# Reading a minibinder interface on an LprI-like domain

An arginine projects from one of the target's helices, offering both a charged tip for salt bridges and a long hydrocarbon stem for packing. It lies in an arginine-rich site on the lysozyme inhibitor LprI-like N-terminal domain-containing protein of Candidatus Glomeribacter gigasporarum. Our binder is a helical miniprotein of 94 residues.

Target sequence: MTQCAASKARAPDRELNQLYLDIRKQYRDDPVFLNALRRAQRAWIRFRETQIKMKYPEAPDAYGSSFSMCRNGYLEALTRARTATLKEWQSGAEEGDVCAGSIRHQAAENAGEEKAKSR

Starting binder: SELAEARKVLTDEEAIKKLAKEDPFKLKAYASVALDALEEARKKLGLKGSDSPKAKAFEKSLEALENVEQDPELILENAADVAKNFNELFKIVQ

That arginine is the target's Arg42. Every structure and binding effect here is a computational prediction, with no experimental measurement behind it. Each trial mutates the binder and compares the variant with the baseline, the best design so far.

## 1. Binder positions 35 and 36

The variant with Leu35 to Tyr and Asp36 to Ser is predicted to bind far less tightly than the baseline. Both original residues sit in helix 3 and press against the target's Arg42, with Asp36 also forming a salt bridge. The variant cannot be placed reliably on the target. Removing the charge and enlarging its neighbour could each be responsible.

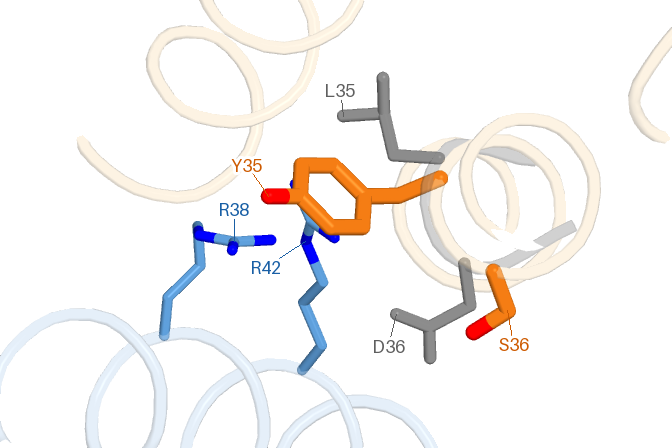
Leu35 to Tyr and Asp36 to Ser, overlaid on the baseline pose near target Arg38 and Arg42, with old side chains gray, new ones orange and target residues blue. Each close-up shows one of several predicted models, with close polar atoms joined by dashes; the description keeps to bonds found in a majority of the models.

## 2. Binder position 35

Consider Leu35 to Gln alone: predicted affinity falls. Again no trustworthy pose emerges. Leucine's compact, nonpolar side chain probably suits the stem of the target's Arg42 better than a polar amide does. The starting design remains the baseline.

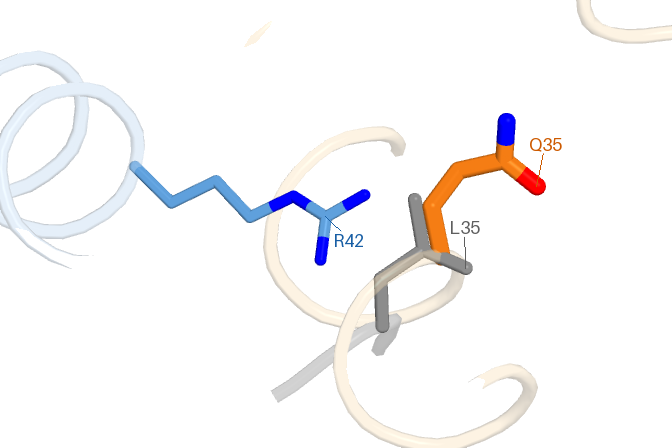
Leu35 to Gln beside target Arg42.

## 3. Binder position 2

With Glu2 to Trp in place, the binder is predicted to outbind the baseline. In helix 1, the glutamate forms a salt bridge with the target's Arg46, whereas tryptophan lies across Arg46, Glu49 and Thr50. A broad ring apparently offers more here than an exposed ion pair. The binder's Glu66 also gains a salt bridge to target Arg42. Trp2 is carried forward.

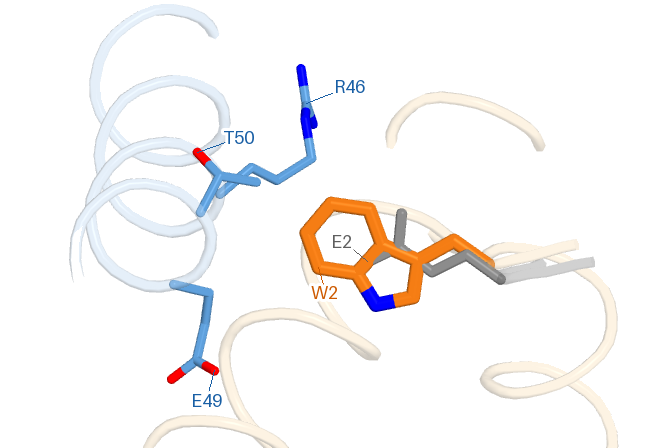
Glu2 to Trp with target Arg46, Glu49 and Thr50.

## 4. Binder position 2

Trp2 to Leu points to a large loss of predicted affinity. Leucine only grazes the target's Arg46 and gives up Glu49 and Thr50, while the binder's Glu66 loses its hold on target Arg38. Hydrophobicity alone seems insufficient: the patch probably needs the reach and flat face of the indole ring.

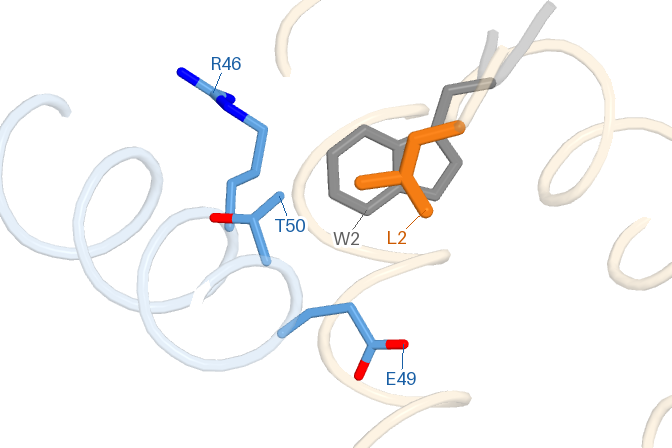
Trp2 to Leu near target Arg46, Glu49 and Thr50.

## 5. Binder position 40

The computed binding outcome for Glu40 to Ser is essentially no change. Neither side chain at this helix 3 position makes a lasting contact with the target, which suggests that an acid needs a partner within reach to contribute much. The baseline keeps Glu40.

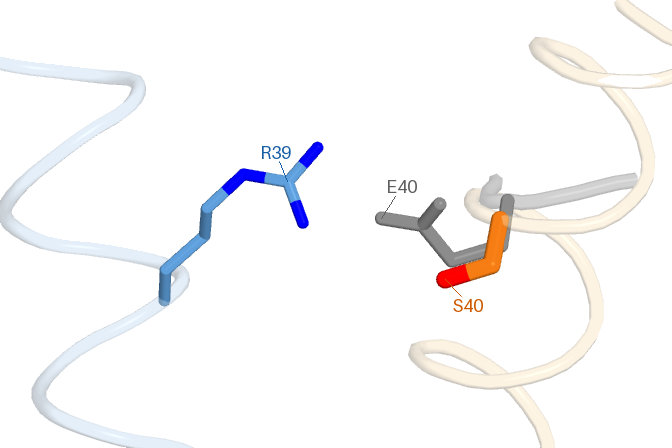
Glu40 to Ser near target Arg39.

## 6. Binder positions 25 and 72

The variant with Phe25 to Tyr and Pro72 to Ala should, by prediction, bind more tightly than the baseline. In helix 3, phenylalanine rests on the target's Arg10, Asp13 and Leu75. Tyrosine packs against Asp13, Arg48 and Leu75 and adds a hydrogen bond to the backbone of target Ala9. In helix 5, proline just brushes target Asp13, and alanine makes no persistent contact. The new hydroxyl is a plausible cause, but neither mutation is tested alone. Both enter the baseline.

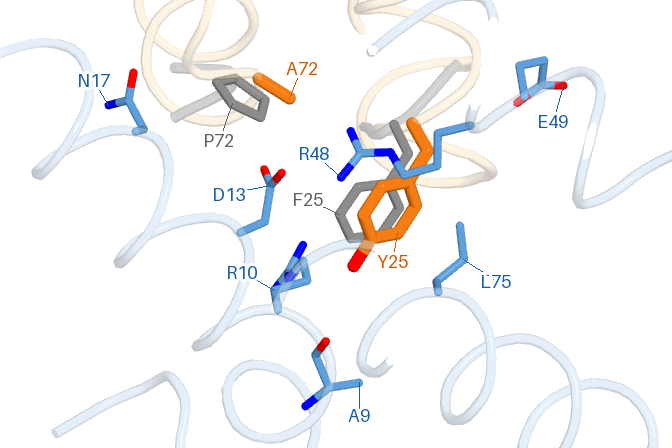
Phe25 to Tyr and Pro72 to Ala, with target residues including Ala9, Asp13, Arg48 and Leu75.

## 7. Binder positions 26 and 32

Take Lys26 to Asp together with Ser32 to Asn: predicted affinity drops sharply. In the baseline's helix 3, Lys26 lies against the target's Glu49, and Ser32 against Arg42 and Arg46. The variant has no dependable pose, so we can only speculate that aspartate repels Glu49 or that asparagine crowds a tight space.

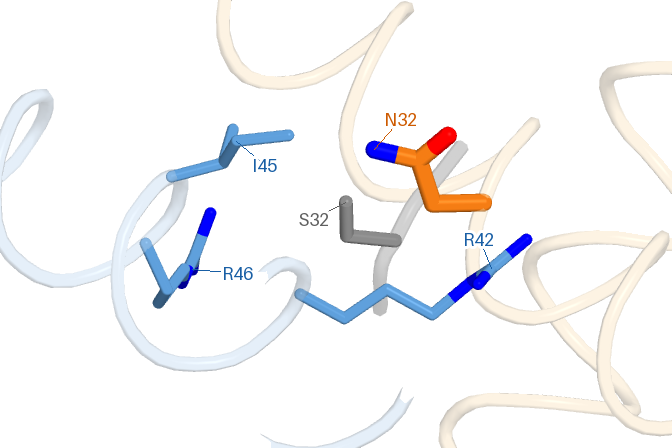
Ser32 to Asn near target Arg42, Ile45 and Arg46.

## 8. Binder positions 28 and 39

With Lys28 to Ser and Glu39 to Gln, both in helix 3, the binder is expected to fall far short of the baseline. Lys28 forms a salt bridge with the target's Asp13 and packs on Ile45, despite lying near the positive Arg48. Serine scarcely reaches Ile45 or Arg48. Gln39 touches target Arg38 but turns the salt bridge with Arg42 into a hydrogen bond. The binder's Ser32 gains contacts, yet these apparently cannot offset the lost charge pairs.

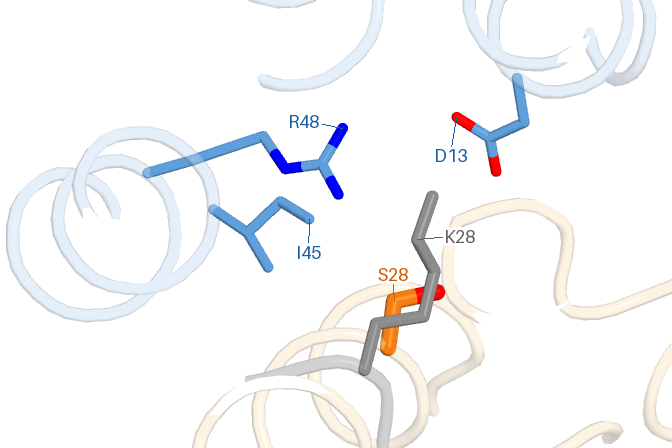
Lys28 to Ser with target Asp13, Ile45 and Arg48.

## 9. Binder position 25

Tyr25 to Asp signals a loss of predicted affinity. Aspartate forms salt bridges with the target's Arg48 and Arg71 and still touches Leu75, but gives up the packing on Asp13 and the hydrogen bond to Ala9. Even with complementary charges nearby, filling this space with a ring seems to matter more. Tyr25 stays.

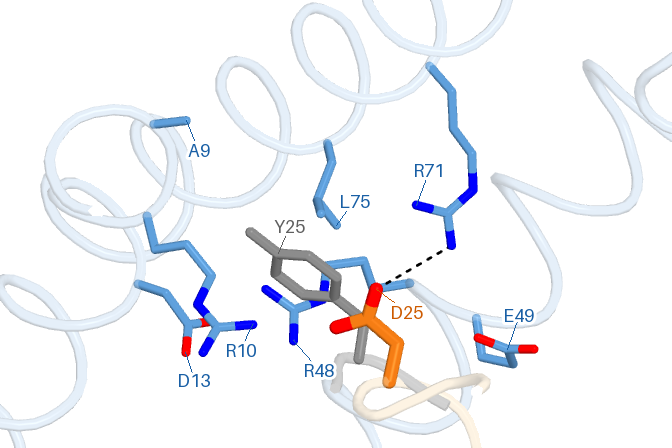
Tyr25 to Asp with target Ala9, Asp13, Arg48, Arg71 and Leu75.

## 10. Binder positions 70 and 73

For Gln70 to Phe with Glu73 to Asp, the modelled binding outcome is a large gain. In the loop before helix 5, glutamine packs only on the target's Tyr20. Phenylalanine extends that contact to Arg38, Gln41, Arg42 and Ile45, apparently filling a pocket lined by a ring and hydrocarbon stems. In helix 5, Asp73 keeps the salt bridge to target Arg14 and adds Arg10. Either mutation may contribute, and both are carried forward.

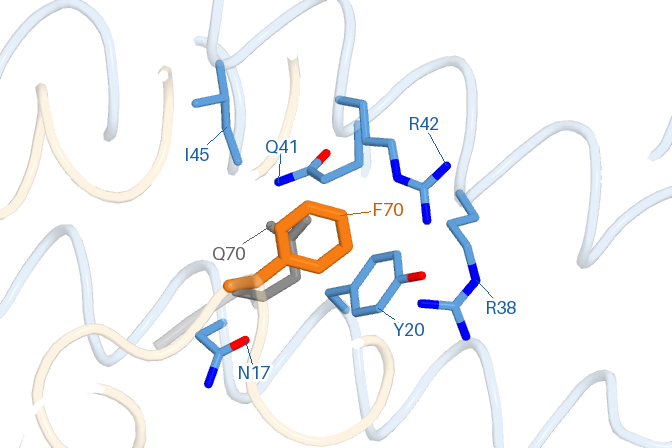
Gln70 to Phe with target Tyr20, Arg38, Gln41, Arg42 and Ile45.

## 11. Binder positions 26 and 69

The variant with Lys26 to Asn and Glu69 to Tyr is expected to bind much more weakly than the baseline. Asn26 still touches the target's Glu49, though without a positive charge. In the loop, Glu69 forms salt bridges with target Arg38 and Arg42; tyrosine exchanges these for a hydrogen bond to Tyr20 and packing on Arg42. The binder's Trp2 and Phe70 also lose some packing. The missing charges are a likely cause, but their shares cannot be separated.

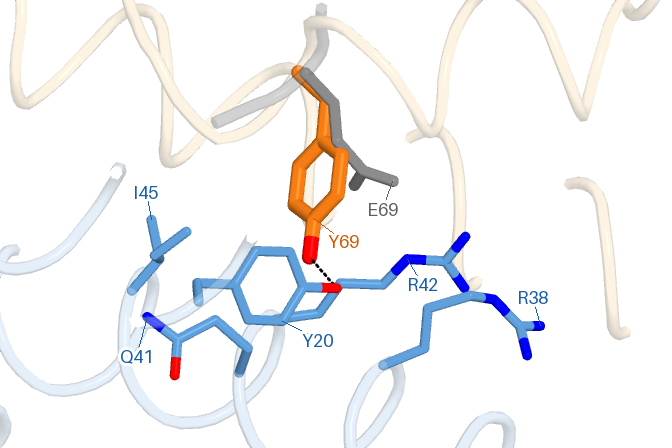
Glu69 to Tyr near target Tyr20, Arg38 and Arg42.

## 12. Binder position 73

Consider Asp73 to Lys, which lowers the computed affinity. The salt bridges to the target's Arg10 and Arg14 disappear, and a positive charge now sits close to Arg14. This single mutation supports a simple electrostatic reading: the position prefers an acid.

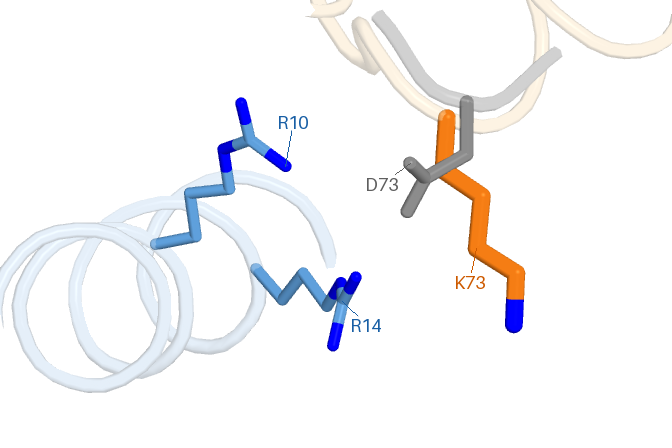
Asp73 to Lys with target Arg10 and Arg14.

## 13. Binder positions 23 and 70

With Asp23 to Glu and Phe70 to Tyr, the binder is predicted to underperform the baseline. Asp23, in the loop before helix 3, pairs with the target's Arg71 while sitting near the like-charged Glu49; glutamate holds no stable contact. Tyr70 touches target Asn17 and Tyr20 but leaves the rest of the pocket, perhaps because the hydroxyl does not fit. Both mutations look conservative, yet each costs contacts.

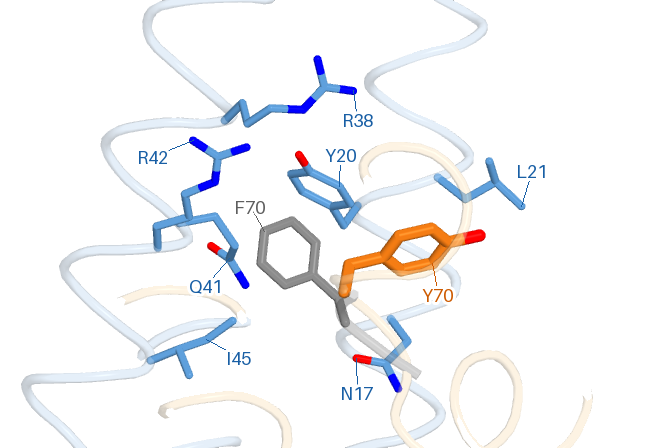
Phe70 to Tyr with target Asn17, Tyr20, Arg38, Gln41, Arg42 and Ile45.

## 14. Binder position 70

Phe70 to Leu indicates a steep fall in predicted affinity. Leucine keeps the target's Tyr20, Gln41 and Ile45 and makes a backbone hydrogen bond to Asn17, but no longer reaches Arg38 or Arg42. This mutation isolates Phe70, and suggests that the ring's contact with those arginines is important.

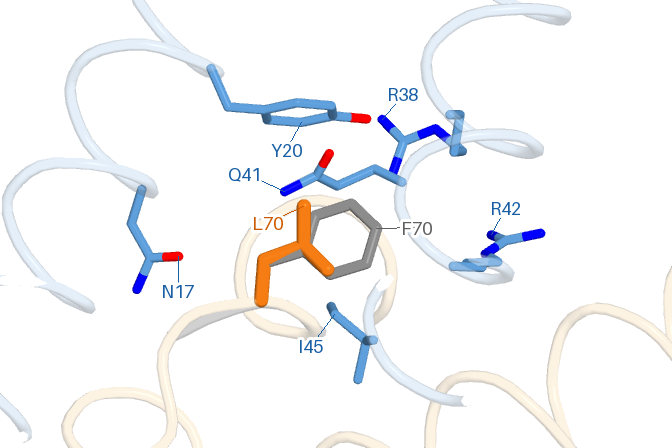
Phe70 to Leu with target Asn17, Tyr20, Arg38, Gln41, Arg42 and Ile45.

## 15. Binder positions 2 and 25

The predicted binding outcome for Trp2 to Asn with Tyr25 to Arg is a loss. Asparagine abandons the patch around the target's Arg46. Arg25 retains packing on target Arg48 and Leu75 and pairs with Glu49, but loses Arg10 and Asp13 and brings positive charge near Arg48 and Arg71. The contacts do not explain why removing both rings costs less than Trp2 to Leu alone.

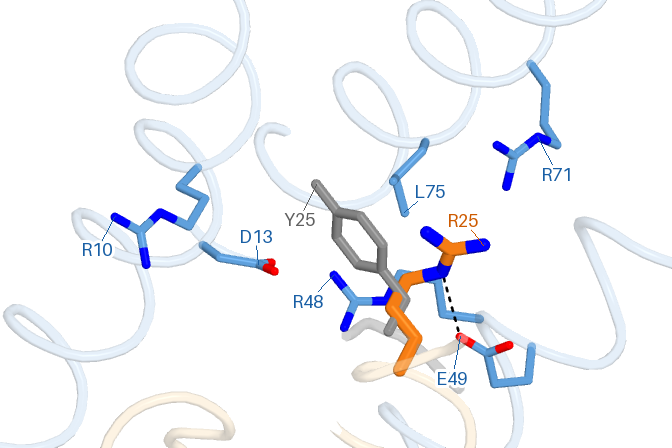
Tyr25 to Arg with target Arg48, Glu49, Arg71 and Leu75.

## 16. Binder positions 21 and 69

The variant with Lys21 to Arg and Glu69 to Trp should bind less tightly than the baseline, according to the prediction. Position 21, in helix 2, engages the target in neither form. Trp69 gives up the salt bridges to target Arg38 and Arg42 and packs on Tyr20, Gln41, Arg42 and Ile45. The binder's Phe70 meanwhile loses Gln41, Arg42 and Ile45, so the neighbouring rings seem to compete for one pocket.

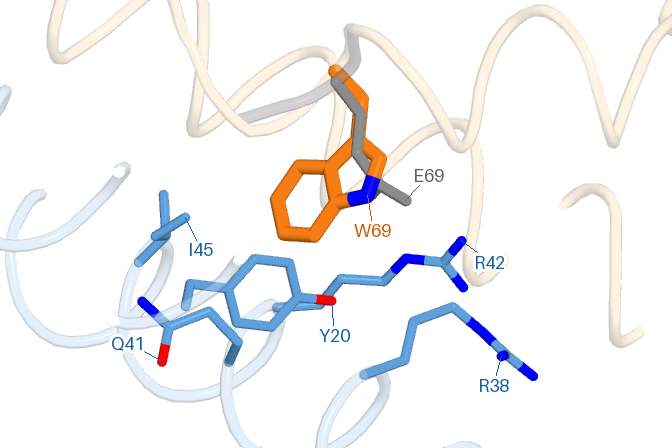
Glu69 to Trp with target Tyr20, Arg38, Gln41, Arg42 and Ile45.

## 17. Binder positions 66 and 70

Take Glu66 to Asp with Phe70 to Val: modelled affinity is greatly reduced. From helix 4, Glu66 forms salt bridges with the target's Arg38 and Arg42, which the shorter aspartate fails to keep. Valine contacts only target Asn17 and Tyr20. Both side chains appear to lack the necessary reach, though either could dominate the result.

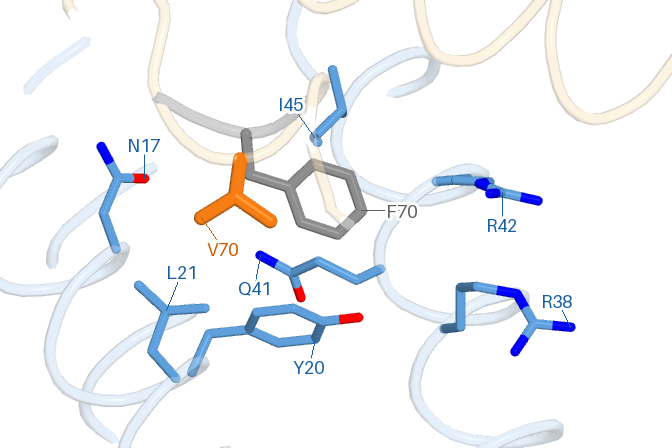
Phe70 to Val with target Asn17, Tyr20, Arg38 and Arg42.

## 18. Binder positions 26 and 70

With Lys26 to Glu and Phe70 to Leu, the binder is expected to trail the baseline by a wide margin. Glu26 still touches the target's Glu49, now as a like charge. Leu70 settles against target Asn17, Tyr20 and Leu21, away from the arginines. Since the leucine alone gives a large predicted loss, this trial says little about position 26.

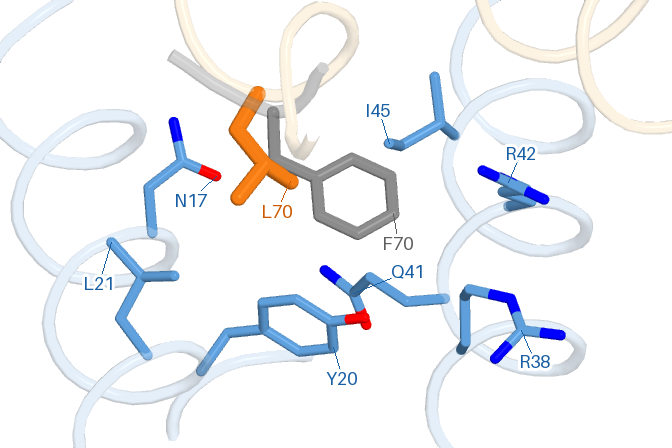
Phe70 to Leu with target Asn17, Tyr20, Leu21, Arg38 and Arg42.

## 19. Binder positions 23 and 32

Asp23 to Trp with Ser32 to Asp points to a major loss of predicted affinity. Tryptophan removes the acid that pairs with the target's Arg71, and aspartate enlarges a residue lying against target Arg42. No reliable pose is found, so the cause is uncertain. Crowding at position 32 would fit both this variant and the earlier one with asparagine.

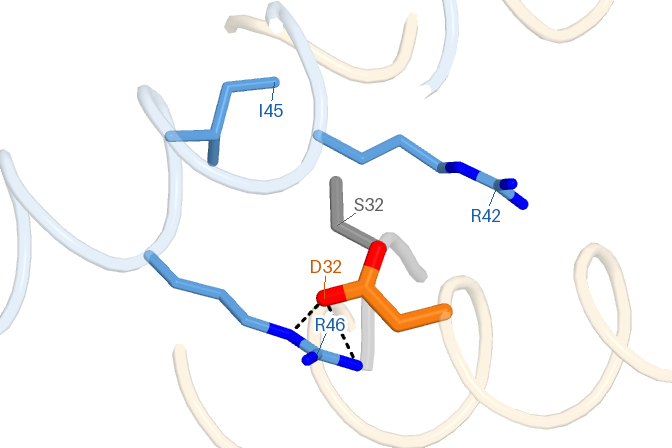
Ser32 to Asp near target Arg42, Ile45 and Arg46.

## What this target wants from a binder

The best design overall comes from trial 10 and carries Glu2 to Trp, Phe25 to Tyr, Gln70 to Phe, Pro72 to Ala and Glu73 to Asp. Its interface is confidently modelled, and it is predicted to bind far better than the starting design.

Final binder: SWLAEARKVLTDEEAIKKLAKEDPYKLKAYASVALDALEEARKKLGLKGSDSPKAKAFEKSLEALENVEFDADLILENAADVAKNFNELFKIVQ

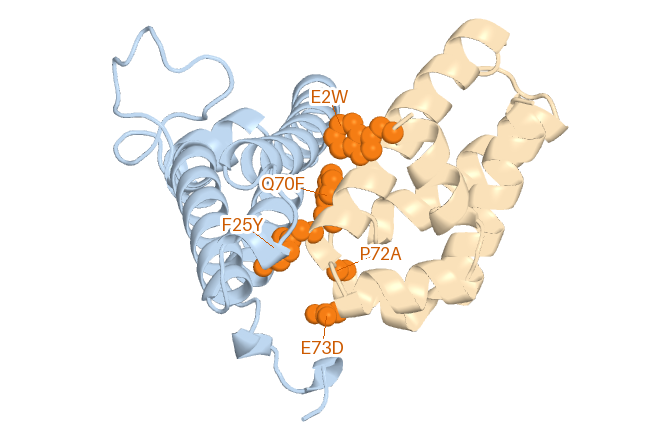
The final complex, with the target pale blue, the binder pale orange and side chains that differ from the start as orange spheres.

The predictions favor aromatic rings at distinct places on the binder. Trp2 covers the target's Arg46, Glu49 and Thr50; Tyr25 lies among Arg10, Asp13, Arg48 and Leu75; and Phe70 fills the pocket formed by Tyr20, Arg38, Gln41, Arg42 and Ile45. Leucine is a poor substitute at position 2 or 70, as is aspartate at 25.

Around these rings, they favor acids placed to reach the target's arginines. The binder's Asp36, Glu39, Glu66 and Glu69 surround target Arg42, its Asp73 meets Arg10 and Arg14, and its Asp23 meets Arg71. Binder Lys26 and Lys28 face the target's acidic Glu49 and Asp13. Apart from position 73, the evidence for these charges comes from paired mutations and is less direct.

Finally, the predictions favor keeping the binder's Leu35 nonpolar and, more tentatively, Ser32 small where helix 3 crosses target Arg42. They argue against a positive charge at position 73, a second ring at 69, and trading a well-seated aromatic side chain for extra salt bridges.